Engineer: The target is a transposase family protein from Actinospicaceae, possibly a single domain of it: MYAYCVTLDVPRDLVLYVSRLLHQERVRRGTRRRTRLLTCFRQAVFVIAWLRDNPDVERLGAGFGLSRATAYRYRDEGIAVLADQAPGLCEALERAKQE

The starting nanobody, numbered sequentially along its chain, is: QVQLQESGGGLVQAGGSLRLSCTASGRTSSIDRMGWFRQAPGKDREFVAAIDWRDGPTDNAGSVKGRFTISRDNAKNTVYLQMNSLKPEDTAVYYCAAIFLEDGGWVRLRKYWGQGTQVTVSS

How does it sit?

Analyst: Every structure and effect here comes from prediction, with no binding measured. CDR3 runs along the target's N-terminal segment, pairing backbone to backbone and resting side chains against nearby helices. CDR1, CDR2 and the framework gather around target Leu37, Arg42 and the stretch from Ala62 to Thr70.

Engineer: What does Asp32Glu/Val107Leu, in CDR1 and CDR3, do?

Analyst: Predicted binding is much weaker. Asp32 makes a salt bridge with target Arg42, while Val107 nestles among target Arg12, Val15, Phe41 and Val45. The mutant has no reliable placement, and either longer side chain could be responsible.

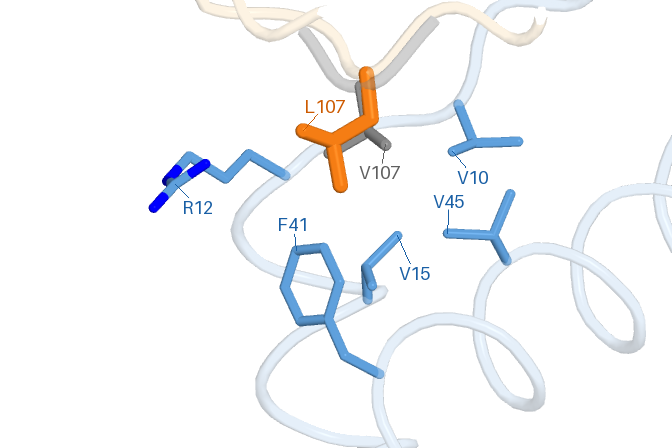
Val107Leu, with the old side chain gray, the new one orange, and target Val10, Arg12, Val15, Phe41 and Val45 blue. Here and below, any dashes link polar atoms that lie close in one sampled model; the text counts only contacts that most of the models share.

Engineer: And Asp59Val, in CDR2?

Analyst: It comes out behind in the prediction. Asp59 hydrogen-bonds to target Ser67 and Thr70. A valine side chain cannot, which may be why the docking becomes uncertain.

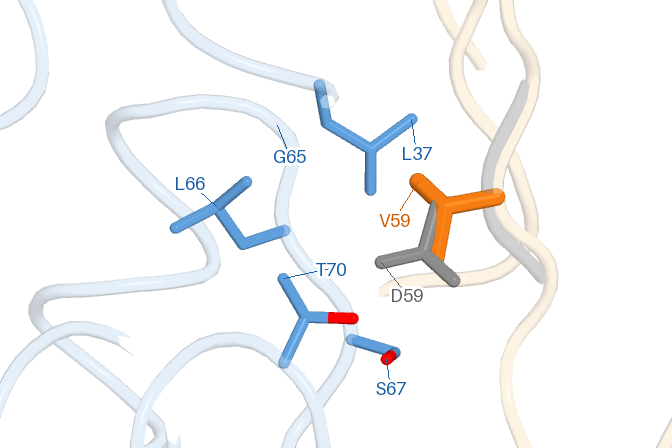
Asp59Val, overlaid on the earlier pose near target Leu37, Ser67 and Thr70.

Engineer: How about Arg33Tyr/Thr58Leu, in CDR1 and CDR2?

Analyst: The calculation strongly disfavors it. Arg33 hydrogen-bonds to the target backbone at Leu37, Phe64 and Gly65, whereas Thr58 only grazes target Leu37. No dependable complex emerges, and the two effects cannot be separated.

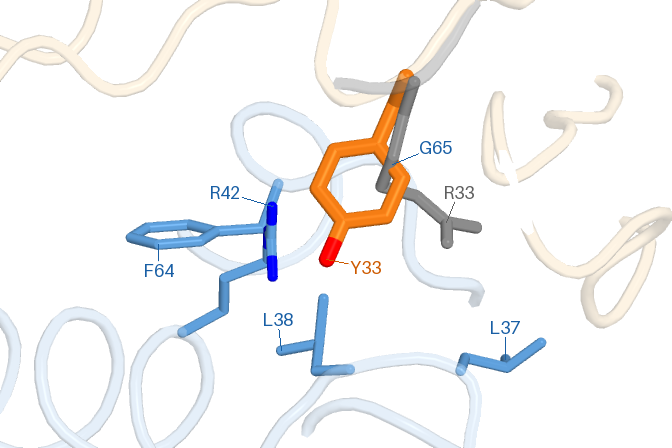
Arg33Tyr, overlaid on the earlier pose near target Leu37, Phe64 and Gly65.

Engineer: What about Trp106His, in CDR3?

Analyst: Predicted binding is about the same. Histidine lies along target Asp9, Val10 and Pro11 as tryptophan does, adding a hydrogen bond to Asp9, while binder Lys111 loses its backbone bond to target Cys5. A smaller ring seems sufficient, but the working design keeps tryptophan.

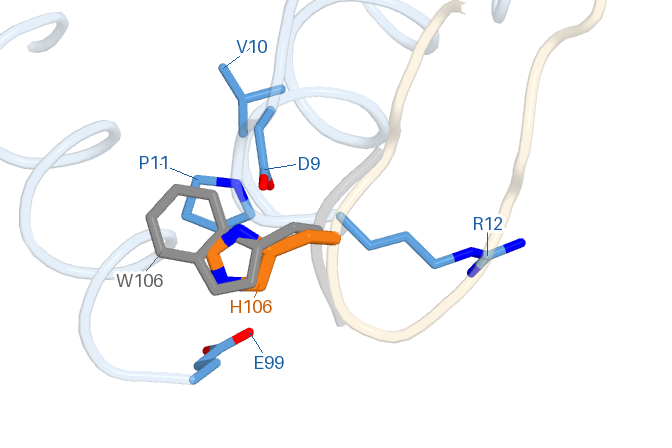
Trp106His beside target Asp9, Val10 and Pro11.

Engineer: And next door, Val107Ile?

Analyst: The prediction is essentially level, so valine stays. Isoleucine retains the backbone bond to target Val10 and the contacts with Arg12, Phe41 and Val45, though not Val15. Both side chains are hydrophobic and beta-branched, which probably suits this strand-like pairing.

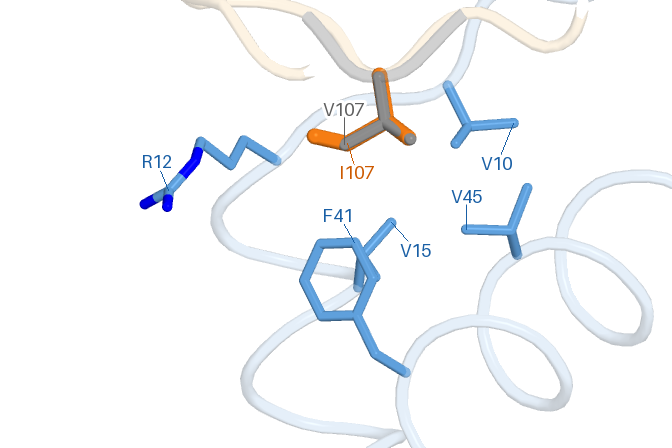
Val107Ile among target Val10, Arg12, Val15, Phe41 and Val45.

Engineer: What does Leu101Phe/Lys111Ile do in CDR3?

Analyst: It comes out ahead in the prediction and becomes the working design. Leu101 touches target Phe41 and Arg42, whereas phenylalanine spans Arg42, Val45 and Phe64. Position 111 moves its backbone bond from target Cys5 to Tyr4, and trades contact with Val6 for Tyr4 and Gly63. This mutant cannot tell us which substitution helps.

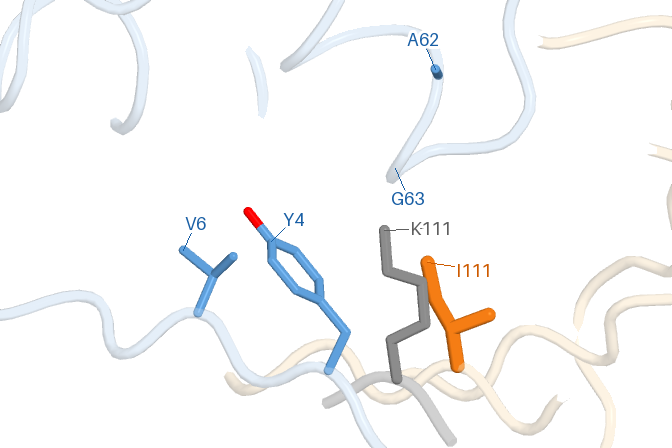
Lys111Ile near target Tyr4, Val6, Ala62 and Gly63.

Engineer: From there, Phe101Asp?

Analyst: Predicted binding hardly changes, and phenylalanine is retained. Aspartate gives up the packing against target Arg42, Val45 and Phe64 without finding a stable partner. The contacts don't explain why that costs so little.

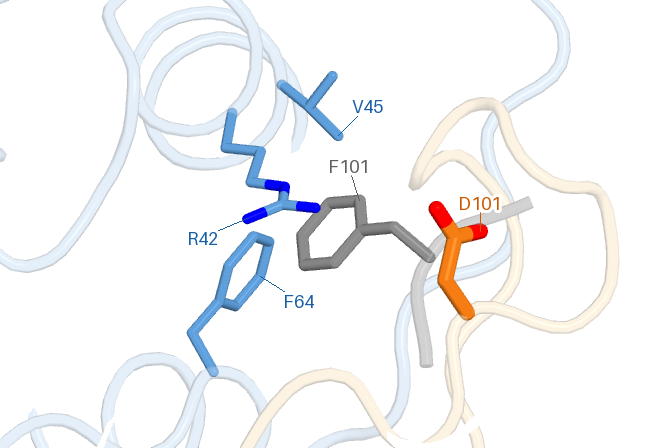
Phe101Asp near target Arg42, Val45 and Phe64.

Engineer: What happens with Val107Lys?

Analyst: It is predicted to diminish binding sharply. In this working design valine sits against target Phe41 and Val45. Lysine would bring a charge into that greasy patch, a likely reason the mutant finds no convincing position.

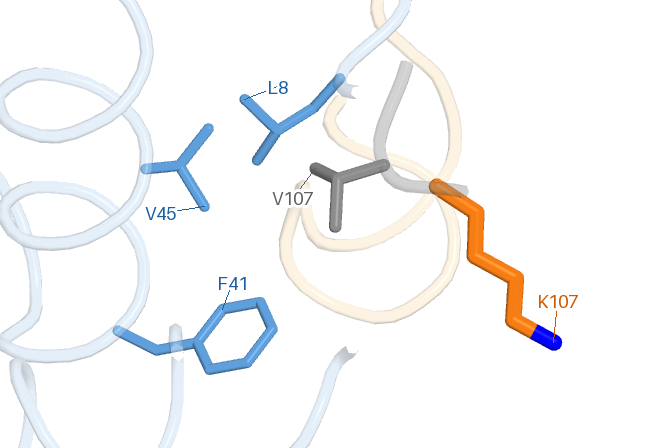
Val107Lys, overlaid on the earlier pose near target Leu8, Phe41 and Val45.

Engineer: And Asp59Gly?

Analyst: It falls far behind in the prediction, and its placement is unclear. Glycine removes the carboxylate that engages target Ser67 and Thr70. As with valine, the missing hydrogen bonds are a plausible cause.

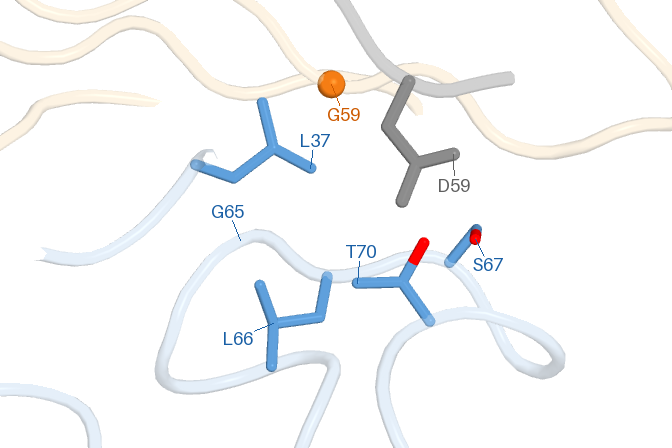
Asp59Gly near target Leu37, Ser67 and Thr70.

Engineer: How does Ala50Arg, in CDR2, fare?

Analyst: Predicted binding is weaker. Alanine fits against target Gly65, but arginine only brushes it, and the nanobody shifts. Binder Arg33 loses its bonds to the target backbone at Leu37 and Phe64, and like charges approach, including binder Arg45 and target Arg59. There seems to be little room here.

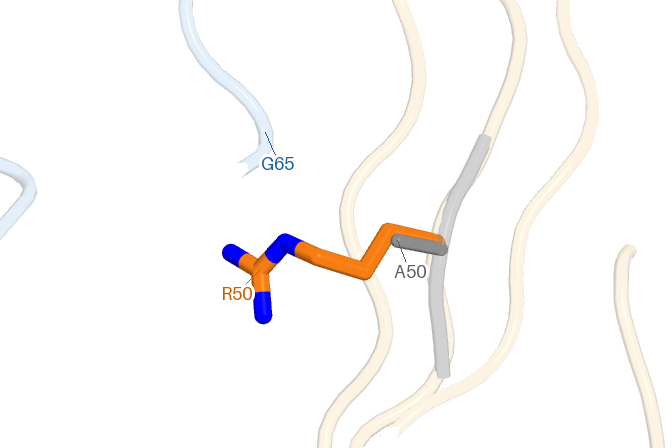
Ala50Arg near target Gly65, with the old binder overlaid on the new pose.

Engineer: What about Leu109Lys, in CDR3?

Analyst: The calculation favors it, making it the working design. Lysine keeps leucine's contacts with target Gly63 and Phe64, adds Leu8, and moves the backbone pairing from Val6 to Leu8. It also hydrogen-bonds to the Gly63 backbone. Its long stem can apparently pack while its amine serves as a donor.

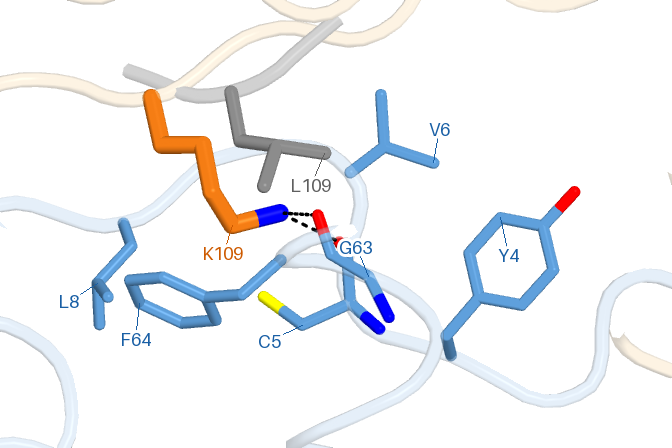
Leu109Lys among target Val6, Leu8, Gly63 and Phe64.

Engineer: And the reversion Phe101Leu?

Analyst: That is disfavored by the calculation. Leucine reaches target Phe41, Arg42 and Val45 but not Phe64, and binder Lys109 loses its bond to target Gly63. Those losses may matter, although aspartate's earlier tolerance argues against a simple need for a ring.

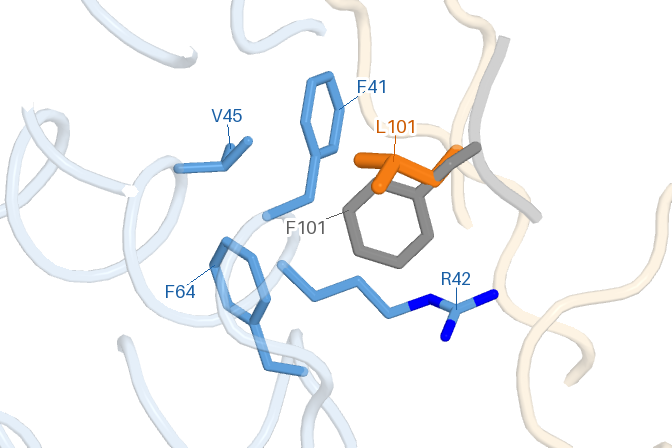
Phe101Leu near target Phe41, Arg42, Val45 and Phe64.

Engineer: What does Asp59Phe do?

Analyst: Binding is predicted to be far weaker, with no trustworthy arrangement. The ring adds bulk but cannot replace the hydrogen bonds to target Ser67 and Thr70. Small, branched and aromatic replacements all lose, suggesting that aspartate's polar group is what counts.

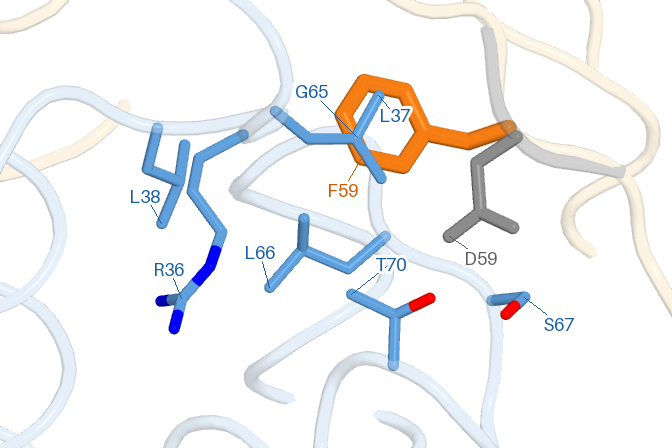
Asp59Phe, overlaid on the earlier pose near target Leu37, Ser67 and Thr70.

Engineer: How about Arg33Ile?

Analyst: It is predicted to boost binding and joins the working design. Arginine's bonds to the target backbone disappear, and isoleucine only skims target Leu38, Arg42 and Phe64. However, binder Asp52 gains a salt bridge with target Arg42 as binder Asp103 loses one, and binder Ala50 meets target Leu37. Removing a long cation near Arg42 may let these neighbors settle.

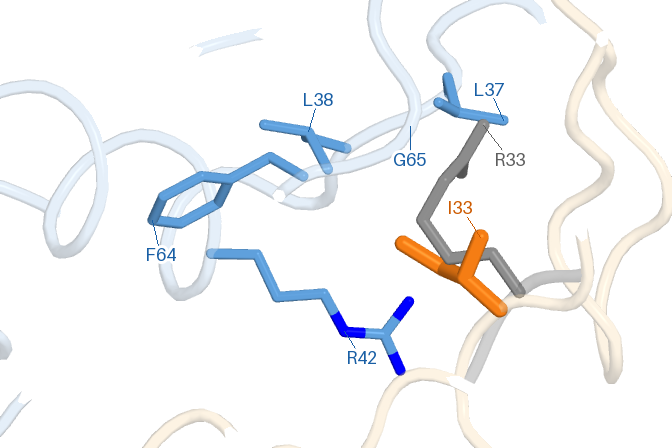
Arg33Ile near target Leu37, Leu38, Arg42 and Phe64.

Engineer: And Tyr112Glu, in CDR3?

Analyst: The calculation puts it far behind. Tyrosine rests against target Cys5, whereas glutamate holds no lasting contact. The nanobody shifts, losing contacts as far away as target Arg34 and Leu37, so the ring may help brace the whole arrangement.

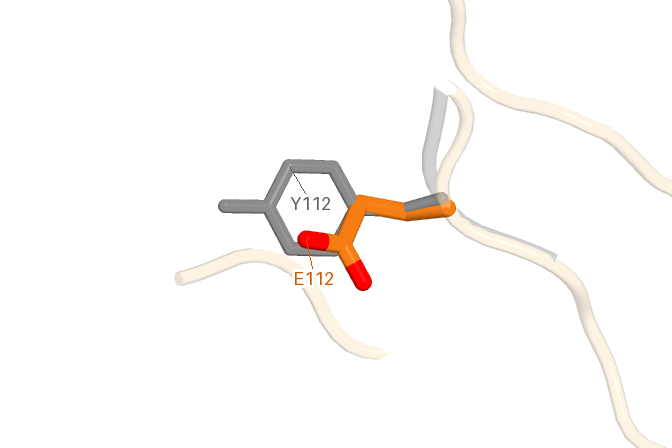
Tyr112Glu, with the old binder overlaid on the new pose and no target residue close enough to draw.

Engineer: What about Ile33Tyr/Phe101Glu?

Analyst: Predicted binding drops steeply, and no clear binding mode remains. Ile33 and Phe101 both lie by target Arg42 and Phe64. Both mutants carrying Tyr33 fare badly, hinting at crowding, but neither isolates it.

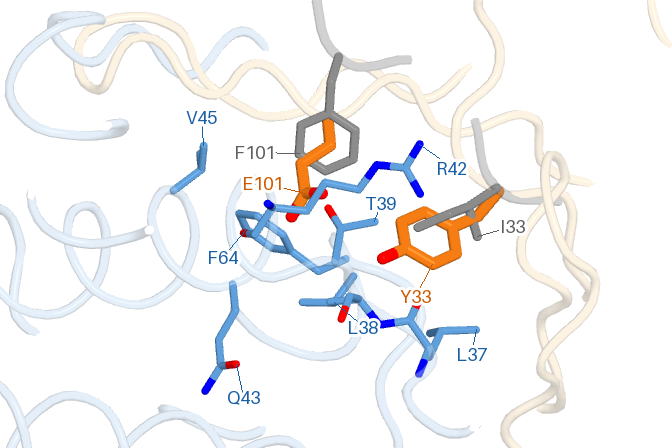
Ile33Tyr/Phe101Glu, overlaid on the earlier pose near target Leu38, Arg42, Val45 and Phe64.

Engineer: And Val107Gln?

Analyst: It is heavily disfavored by the calculation, leaving the docking unresolved. Valine fills the space by target Val15, Phe41 and Val45. Glutamine is neutral, so a longer polar side chain seems to fit poorly even without a charge.

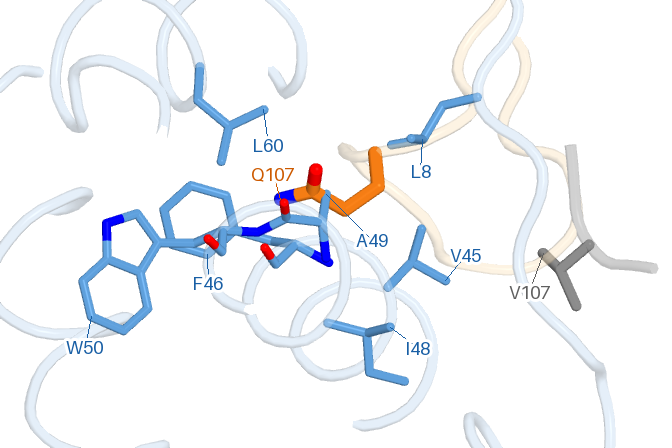
Val107Gln, overlaid on the earlier pose near target Leu8, Val45 and Phe46.

Engineer: Which design is best overall?

Analyst: The one carrying Arg33Ile/Leu101Phe/Leu109Lys/Lys111Ile, which comes out far ahead of the start, with a confidently predicted interface: QVQLQESGGGLVQAGGSLRLSCTASGRTSSIDIMGWFRQAPGKDREFVAAIDWRDGPTDNAGSVKGRFTISRDNAKNTVYLQMNSLKPEDTAVYYCAAIFFEDGGWVRKRIYWGQGTQVTVSS

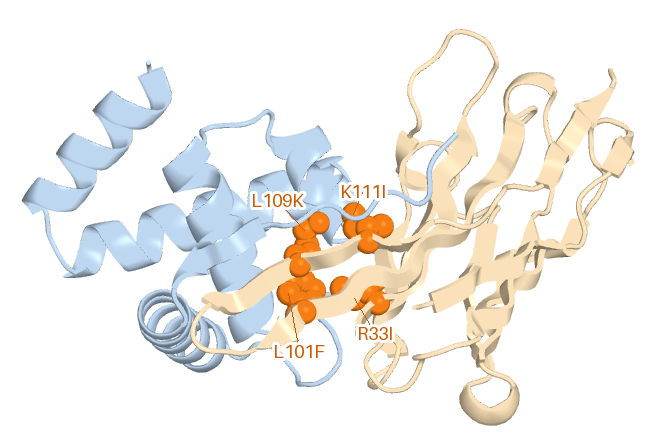
The final complex, with the target pale blue, the binder pale orange and the side chains that differ from the start as orange spheres.

Engineer: So what does this target want from a binder?

Analyst: The predictions favor a CDR3 paired with the target's N-terminal strand, with valine or isoleucine at 107 against target Phe41 and Val45. They favor Lys109 reaching target Gly63, Tyr112 against target Cys5, and Asp59 bonding to target Ser67 and Thr70. Position 50 does better small, and 33 prefers isoleucine to arginine, with binder aspartates nearby to meet target Arg42.

Position 106 accepts tryptophan or histidine. At 101, phenylalanine beats leucine, though aspartate is tolerated, and Ile111 is never tested alone. The predictions argue against long polar side chains at 107, losing Asp59, arginine at 50, glutamate at 112 and, less certainly, tyrosine at 33.